The target is an acyl-CoA thioesterase from Nitriliruptor sp., a member of an enzyme family that hydrolyses thioesters of coenzyme A. The site lies mainly across its β-strands, bordered by loops and the N-terminus, and the binder is an antibody Fv. All structures and outcomes here are predictions, with no binding measured.

Target sequence: MPTTLRVRFHELDPYGHVNHAVYLTYLEVARIDHLAARGIDLLELAGRTGAQLVVAGIEVDELAAAVAGDELTVTCTLQERRRASARFVQEIHREASVLVRARVRTAMIDPAGRAVALPEELVTAMEGPVAR

Starting Fv: VH: QVQLQQSDAELVKPGASVKISCKASGYSFTDDFLHWVKQKPEQGLEWIGYIIPDIGKTKYNEKFKGKATLTADKSSSTAYMQLNSLTSEDSAVYFCKMSPFDYWGQGTTLTVSS VL: DIVMTQSQKFMSTSLGNRVSVTCKASQNVGREVAWFQQKPGQSPKTLIYSASYRLSGVPDRFTGSGSGTDFTLTINNVQSEDLAEYFCQQTEGVPVTFGGGTKLEIK

The predicted pose of the binder on its target:
């Protein structure tokens, strides 16, 4: 399920455009929502498995600015899955206009900072349809 | 590897309706904007509209309102475009295209012939 | 509707040359222009988005430039596989609109 949101006034930089760091927050919420719609609570998973899904790398192209009152749709699409990591492609839209395009690599990390295999249930969620 | 597979070419009579499918494989088909584009021989591309399959939200080019209806089936990762009241002007190749990946389906040729 | 105009319907060139395909928008579209390549009998392929961003896997010899109303796709060192039709597209406004296309022929 894509995340829909409206730009809030306090999210703006001094020039009236969405702060570039705020776009990262929109992208993160969309990844969380994407997995939640597929039955995965990342906090619960981390508590049960002892490992966390973290951002290992992110590339962001800010193609056009969003302003206060814009209604945005943030997409989250699995591009690639490896044993211990997954890469998402994400876009932030205002209607047909793509304002931001991002490529996000996530990795499953244990408390020692070592990469560990993605849990099977997480893999199923990333690759499967929306759960009820 | 993400692929968009469209249904086979159609030959239909004027006045009929047709439903063209676009199936995604190797990928979850719910968060995206899926666009439909028309291409007539020796013509450019013409945007029909998009659907966001997960929520069923659609946006249409005004020119195609009443002609095209976009739907999606999330459980089968398949989008559909129904074209109604067909005329020879609807004879074209129709493509689906997925954002954020810039993948295009292989195209579905529609021939409307009396 | 925003009209995208590609004034050259056909262009002919030789291997190794530089060619420029132009596209003009009827109003300011910022940088919200994409370029597509369509080889005979194939579906379109995205080359450039946001005027100048090359999609992953697209050769460096393809470059995009422009903003506002005037946009250019430049192909350096033209190769035989570049025989195709090239389209621009704007997404600033709804409906999304495309240029009429430019067919590139290799002598």
């Amino acid at each position: 399920m894509p995340t829909t949101l409206r730009v809030r006034f306090h999210e703006l930089d001094p020039y009236g455009h969405v702060n570039h760091a705020v776009y990262l927050t929109y992208l993160e919420v969309a990844r969380i929502d994407h997995l939640a719609a597929r039955g995965i609570d990342l906090l619960e998973l981390a508590g049960r498995t002892g490992a966390q899904l973290v951002v290992a790398g992110i590339e962001v192209d800010e193609l056009a600015a969003a302003v206060a009152g814009d209604e945005l749709t943030v997409t989250c699409t699995l591009q690639e899955r490896r044993r211990a990591s997954a890469r998402f492609v994400q876009e932030i839209h205002r209607e047909a206009s793509v304002l931001v395009r991002a490529r996000v690599r996530t990795a499953m990390i244990d408390p020692a900072g070592r990469a560990v295999a993605l849990p099977e249930e997480l893999v199923t969620a990333m690759e499967g349809p929306v759960a009820r | 590897q993400v692929q968009l597979q469209q249904s086979d070419a159609e030959l239909v009579k004027p006045g009929a309706s047709v439903k063209i499918s676009c199936k995604a494989s190797g990928y979850s088909f719910t968060d995206d904007f899926l666009h439909w584009v028309k291409q007539k021989p020796e013509q450019g591309l013409e945007w029909i509209g998009y659907i966001i399959p997960d929520i069923g939200k659609t946006k249409y080019n005004e020119k195609f309102k009443g002609k095209a209806t976009l739907t999606a089936d999330k459980s089968s990762s398949t989008a559909y475009m129904q074209l109604n009241s067909l005329t020879s002007e609807d004879s074209a190749v129709y493509f689906c295209k997925m954002s954020p990946f810039d993948y295009w389906g292989q195209g579905t040729t529609l021939t409307v012939s009396s | 509707d925003i009209v995208m105009t590609q004034s050259q319907k056909f262009m002919s060139t030789s291997l190794g040359n530089r060619v420029s395909v132009t596209c003009k928008a009827s109003q300011n579209v910022g940088r919200e222009v994409a370029w597509f390549q369509q080889k005979p009998g194939q579906s379109p392929k995205t080359l450039i988005y946001s005027a100048s961003y090359r999609l992953s896997g697209v050769p460096d010899r393809f470059t995009g430039s422009g903003s506002g109303t005037d946009f250019t796709l430049t192909i350096n060192n033209v190769q035989s596989e570049d025989l195709a039709e090239y389209f621009c597209q704007q997404t600033e406004g709804v409906p999304v609109t495309f240029g009429g296309g430019t067919k590139l022929e290799i002598k």

The prefixes H: and L: mark heavy- and light-chain residues, numbered sequentially along each chain; target residues have no prefix. Initially, H:Asp31 and H:Asp54 meet the N-terminus, H:Phe33 and H:Phe101 rest on the strands, H:Tyr50 reaches Glu95, and L:Tyr49 and L:Tyr53 cover Leu63. Each candidate is built on, and compared with, the best design so far, called the template.

## Candidate 1

H:Thr30→Tyr with H:Phe101→Asp is expected to reduce affinity. Whereas H:Thr30 only grazes Met1, Pro2 and Arg38, H:Phe101 in CDR-H3 lies against Thr77. The candidate has no reliable pose, but replacing that ring with a carboxylate plausibly sacrifices packing and buries a charge. The template is unchanged.

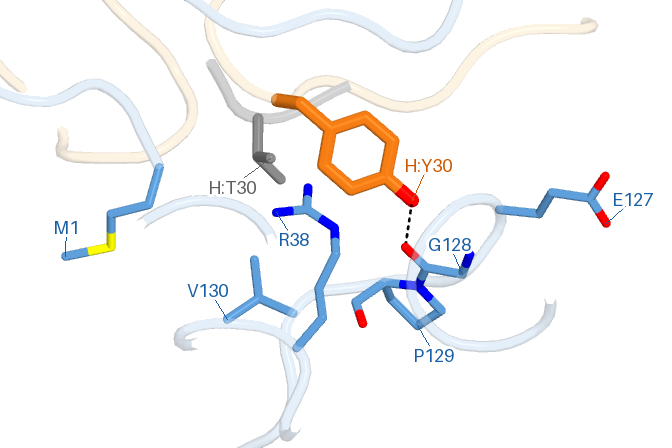
H:Thr30→Tyr near Met1 and Arg38, with the old side chain gray, the new one orange and target residues blue. Throughout, dashed lines are the polar contacts of just the one model drawn; the text counts only contacts that most of the models share.

## Candidate 2

Combining H:Phe33→Trp and L:Leu55→Phe lowers predicted affinity, so neither is kept. H:Phe33 in CDR-H1 covers Thr73, Thr75 and His93, while L:Leu55 scarcely reaches Arg101. The new contacts are uncertain; an indole may be too large for this patch, though either substitution could be responsible.

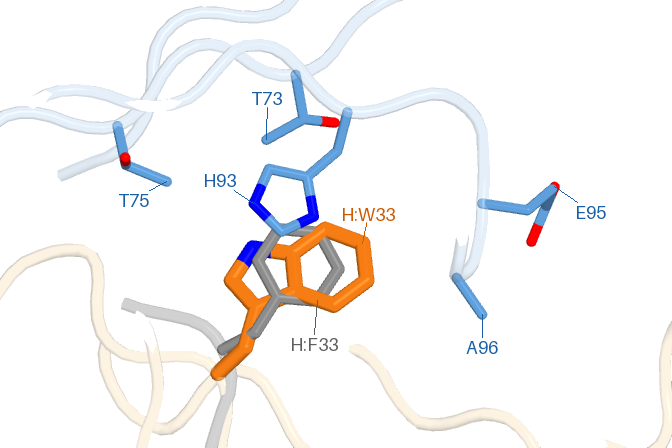
H:Phe33→Trp beside Thr73, Thr75 and His93.

## Candidate 3

H:Tyr50→Arg and L:Leu55→Asn together are expected to reduce affinity and are dropped. In CDR-H2, H:Tyr50 both leans on Glu95 and hydrogen-bonds to it; L:Leu55 is peripheral. Arginine might seem a natural partner for glutamate, yet no dependable complex emerges, perhaps because a flexible cation cannot replace the ring's shape.

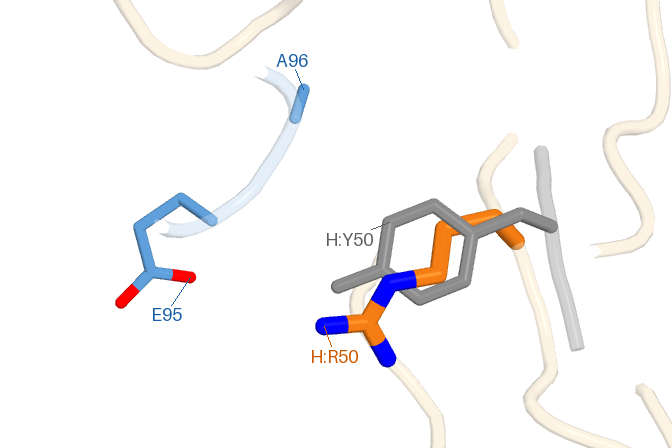
H:Tyr50→Arg with Glu95 and Ala96.

## Candidate 4

The pair H:Pro100→Ala and L:Thr91→Leu is expected to enhance affinity greatly. In CDR-H3, proline contacts Val89 and Glu91, whereas alanine sits against Thr77 and Val89. L:Leu91, like the threonine before it, only brushes Ala96 and Ser97.

Nearby, H:Ser99 gains a backbone hydrogen bond with Arg101, although H:Asp32 comes close to the like-charged Glu91. Removing proline's constraint may let the loop settle better, but the two substitutions are not tested separately. Both enter the template.

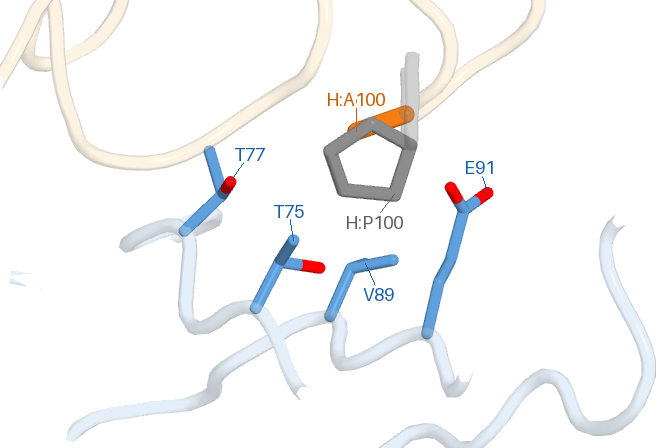
H:Pro100→Ala among Thr77, Val89 and Glu91.

## Candidate 5

On its own, H:Tyr50→Asn is expected to reduce affinity sharply. Tyrosine hydrogen-bonds to Glu95, and the asparagine variant cannot be placed with confidence. An amide can also donate a hydrogen bond, but probably lacks the reach and surface needed here. Tyrosine stays.

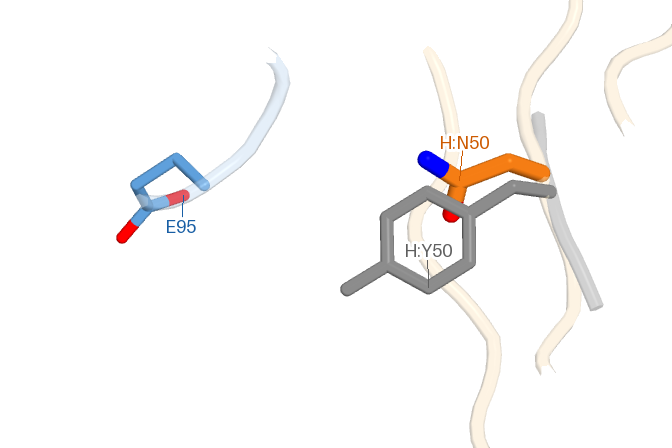
H:Tyr50→Asn next to Glu95.

## Candidate 6

With H:Asp31→Trp, predicted affinity falls steeply, and the template stands. This CDR-H1 aspartate fits among Met1, Pro2, Thr75 and Cys76, hydrogen-bonding to the Cys76 backbone. Tryptophan's placement is unresolved, but it likely crowds the niche while removing a hydrogen-bond acceptor.

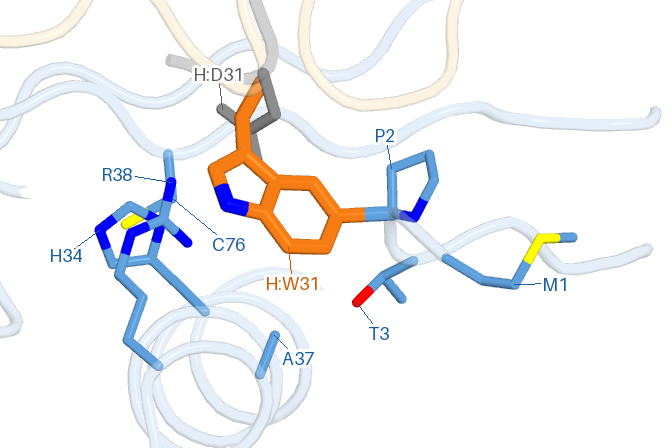
H:Asp31→Trp with Met1, Pro2, Arg38 and Cys76.

## Candidate 7

Two CDR-H2 substitutions, H:Tyr50→Trp and H:Ile52→Val, are expected to reduce affinity substantially and are discarded. In the template, the tyrosine bonds to Glu95 and the isoleucine touches Pro2. Without a trustworthy pose, one can only infer that tryptophan presents its donor differently, or that the shorter valine loses packing.

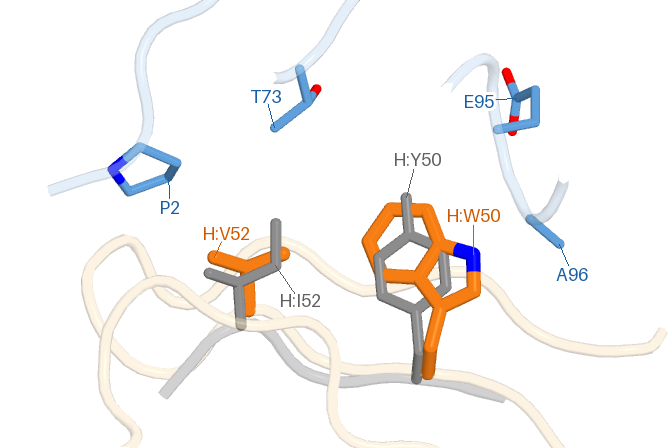
H:Tyr50→Trp and H:Ile52→Val near Pro2, Thr73 and Glu95.

## Candidate 8

H:Ser28→Val, H:Asp54→Ile, H:Ser99→His and H:Phe101→Met bring a large drop in expected affinity; none is retained. H:Ser28 is marginal, but H:Asp54 bonds to the Met1 backbone and pairs with Arg38, H:Ser99 bonds to Glu91 and Arg101, and H:Phe101 spans Thr77, Gln79 and Val89. Disturbing three contact points at once may be too much, though the uncertain structure cannot apportion the loss.

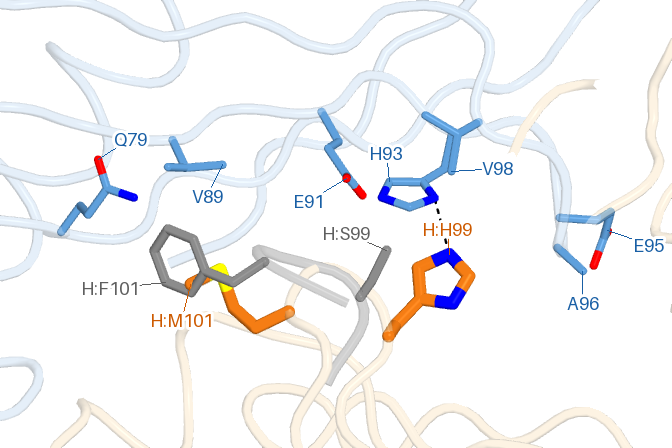
H:Ser99→His and H:Phe101→Met with Gln79, Val89 and Glu91.

## Candidate 9

Pairing H:Asp54→Gly with L:Leu91→Lys is expected to enhance affinity, and both join the template. Glycine gives up the Met1 hydrogen bond and Arg38 salt bridge, and H:Asp31 and H:Ile52 lose packing at the N-terminus. L:Lys91 merely skims Ala96, Ser97 and Val98.

In exchange, H:Tyr50 settles against Glu95, and H:Lys57 forms a salt bridge with that glutamate. Glycine's flexibility may let CDR-H2 shift toward it. Arg38 also keeps a partner, now H:Asp31.

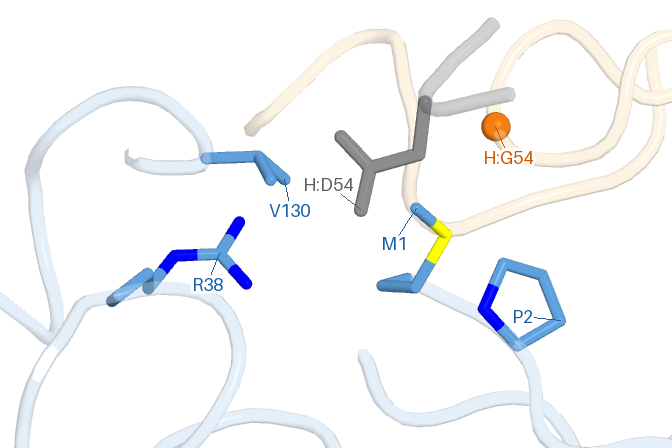
H:Asp54→Gly near Met1, Pro2 and Arg38.

## Candidate 10

L:Leu55→Asn with L:Lys91→Ser is expected to leave affinity essentially unchanged. The leucine has no steady contact and the asparagine just reaches Arg101, while serine, like lysine, lightly touches Ala96 and Ser97. Such slight contacts seem to leave little to gain or lose, and the template remains. The result also points to H:Tyr50→Arg as the likelier liability in candidate 3.

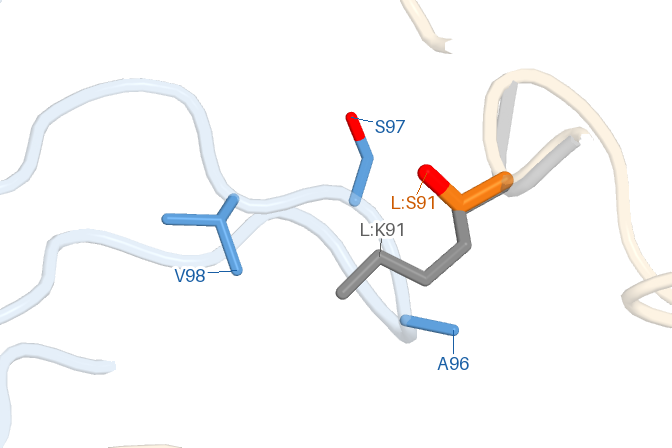
L:Lys91→Ser beside Ala96, Ser97 and Val98.

## Candidate 11

Together, H:Asp31→Tyr, H:Asp32→Ser, H:Ala100→Leu and L:Glu92→Lys are expected to reduce affinity severely and are set aside. Serine should relieve the repulsion between H:Asp32 and Glu91, and L:Glu92 has no steady contact to lose. However, tyrosine removes the carboxylate that engages Met1 and Arg38, and leucine may crowd Val89. These remain inferences, since the binding geometry is unresolved.

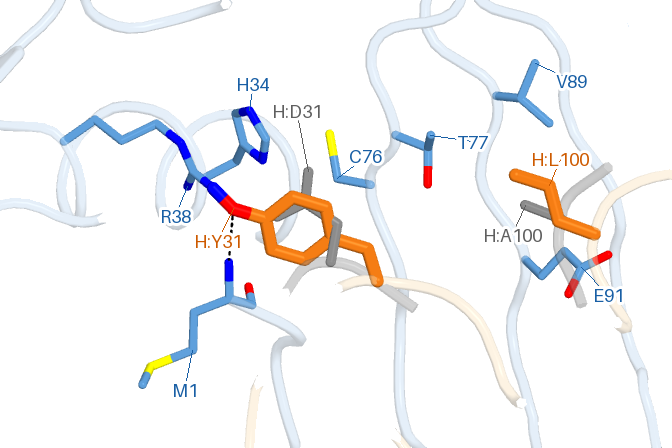
H:Asp31→Tyr and H:Ala100→Leu with Met1, Arg38, Val89 and Glu91.

## Candidate 12

The single substitution L:Glu32→Met, in CDR-L1, is expected to enhance affinity. Glutamate's hydrogen bond to Ser97 gives way to methionine packing against Leu63 and Ala64, while Ser97 gains a backbone hydrogen bond with L:Lys91. A flexible nonpolar chain appears to suit this hydrophobic loop patch better than a charge. Methionine is carried forward.

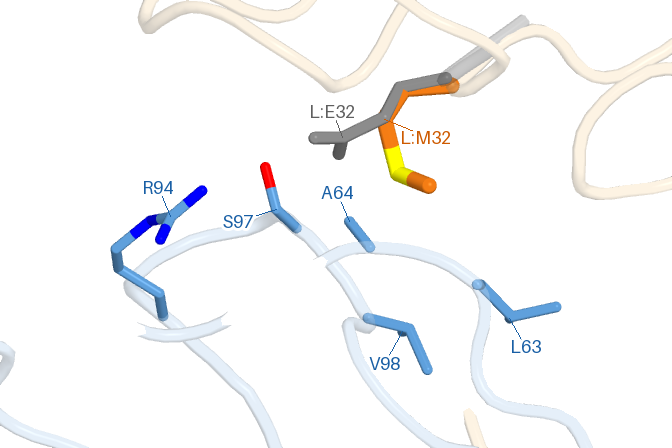
L:Glu32→Met near Leu63, Ala64 and Ser97.

## Candidate 13

H:Ile55→Leu, L:Lys91→Ser, L:Gly93→Lys and L:Val94→Thr raise predicted affinity, and all enter the template. Leucine rests on Pro2, which isoleucine only grazes. In CDR-L3, L:Ser91 preserves the backbone bond with Ser97, and L:Lys93, like glycine, finds no steady partner.

L:Thr94, similar to valine in shape, adds a hydroxyl that bonds to Glu95. H:Lys59 moves from simple contact to a salt bridge with that glutamate, while H:Tyr50 loses its hydrogen bond. Better polar pairing around Glu95 is a plausible explanation, though no substitution is isolated.

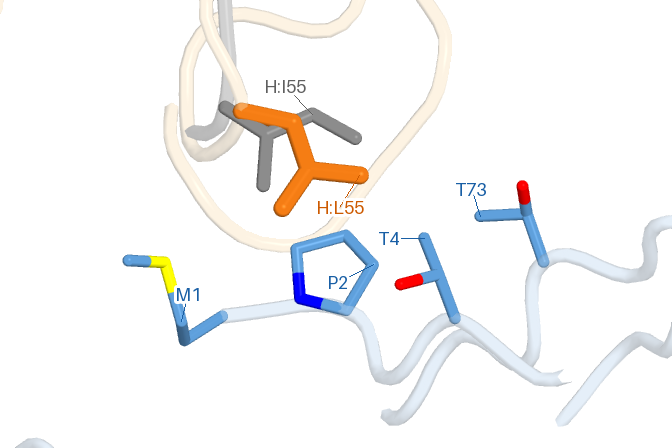
H:Ile55→Leu with Met1, Pro2 and Thr4.

## Candidate 14

H:Asp31→Ala is expected to reduce affinity and is not adopted. The Met1 backbone hydrogen bond and Arg38 salt bridge are replaced by glancing contacts. H:Thr30 picks up a hydrogen bond to Arg38, apparently an incomplete replacement. Since small alanine and bulky tryptophan both fare worse, the carboxylate itself probably matters.

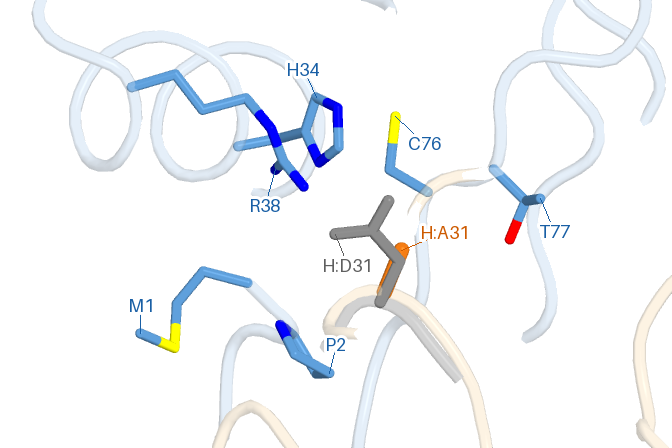
H:Asp31→Ala among Met1, His34, Arg38 and Cys76.

## What the target favors

Candidate 13 is the best design overall, with a confidently modelled interface and an expected affinity far above that of the starting Fv.

Final Fv: VH: QVQLQQSDAELVKPGASVKISCKASGYSFTDDFLHWVKQKPEQGLEWIGYIIPGLGKTKYNEKFKGKATLTADKSSSTAYMQLNSLTSEDSAVYFCKMSAFDYWGQGTTLTVSS VL: DIVMTQSQKFMSTSLGNRVSVTCKASQNVGRMVAWFQQKPGQSPKTLIYSASYRLSGVPDRFTGSGSGTDFTLTINNVQSEDLAEYFCQQSEKTPVTFGGGTKLEIK

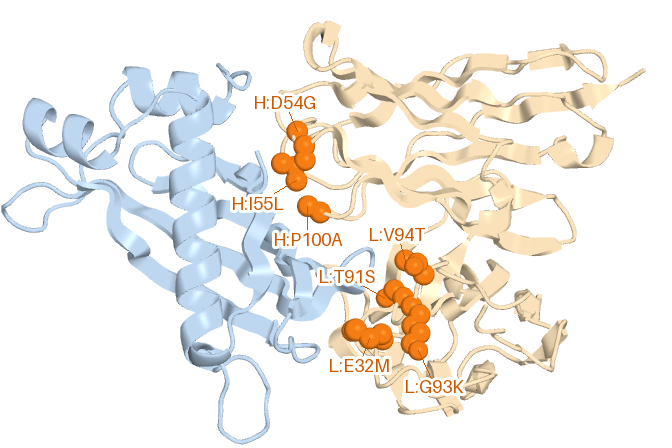
The final complex, with the target pale blue, the binder pale orange and side chains that differ from the start as orange spheres.

The predictions favor aromatic cover for the strands: H:Phe33 over Thr73, Thr75 and His93, and H:Phe101 over Thr77, Gln79 and Val89. Beside them, the best designs keep small residues, H:Ala100 and H:Ser99, the latter bonding to Glu91. The Leu63–Ala64 patch suits the nonpolar surfaces of L:Met32, L:Tyr53 and L:Tyr49, which also bonds to Asp61.

At the charged edges, the models prefer a short acid, H:Asp31, for Met1 and Arg38, and surround Glu95 with a ring, a cation and a hydroxyl: H:Tyr50, H:Lys59 and L:Thr94. Light-chain position 91 accepts varied side chains, and H:Asp54 appears dispensable. The clearest changes to avoid are replacements of H:Asp31 or H:Tyr50. Enlarging H:Phe33, H:Ser99 or H:Ala100, or removing the H:Phe101 ring, also looks unfavorable, though that evidence comes only from combined substitutions.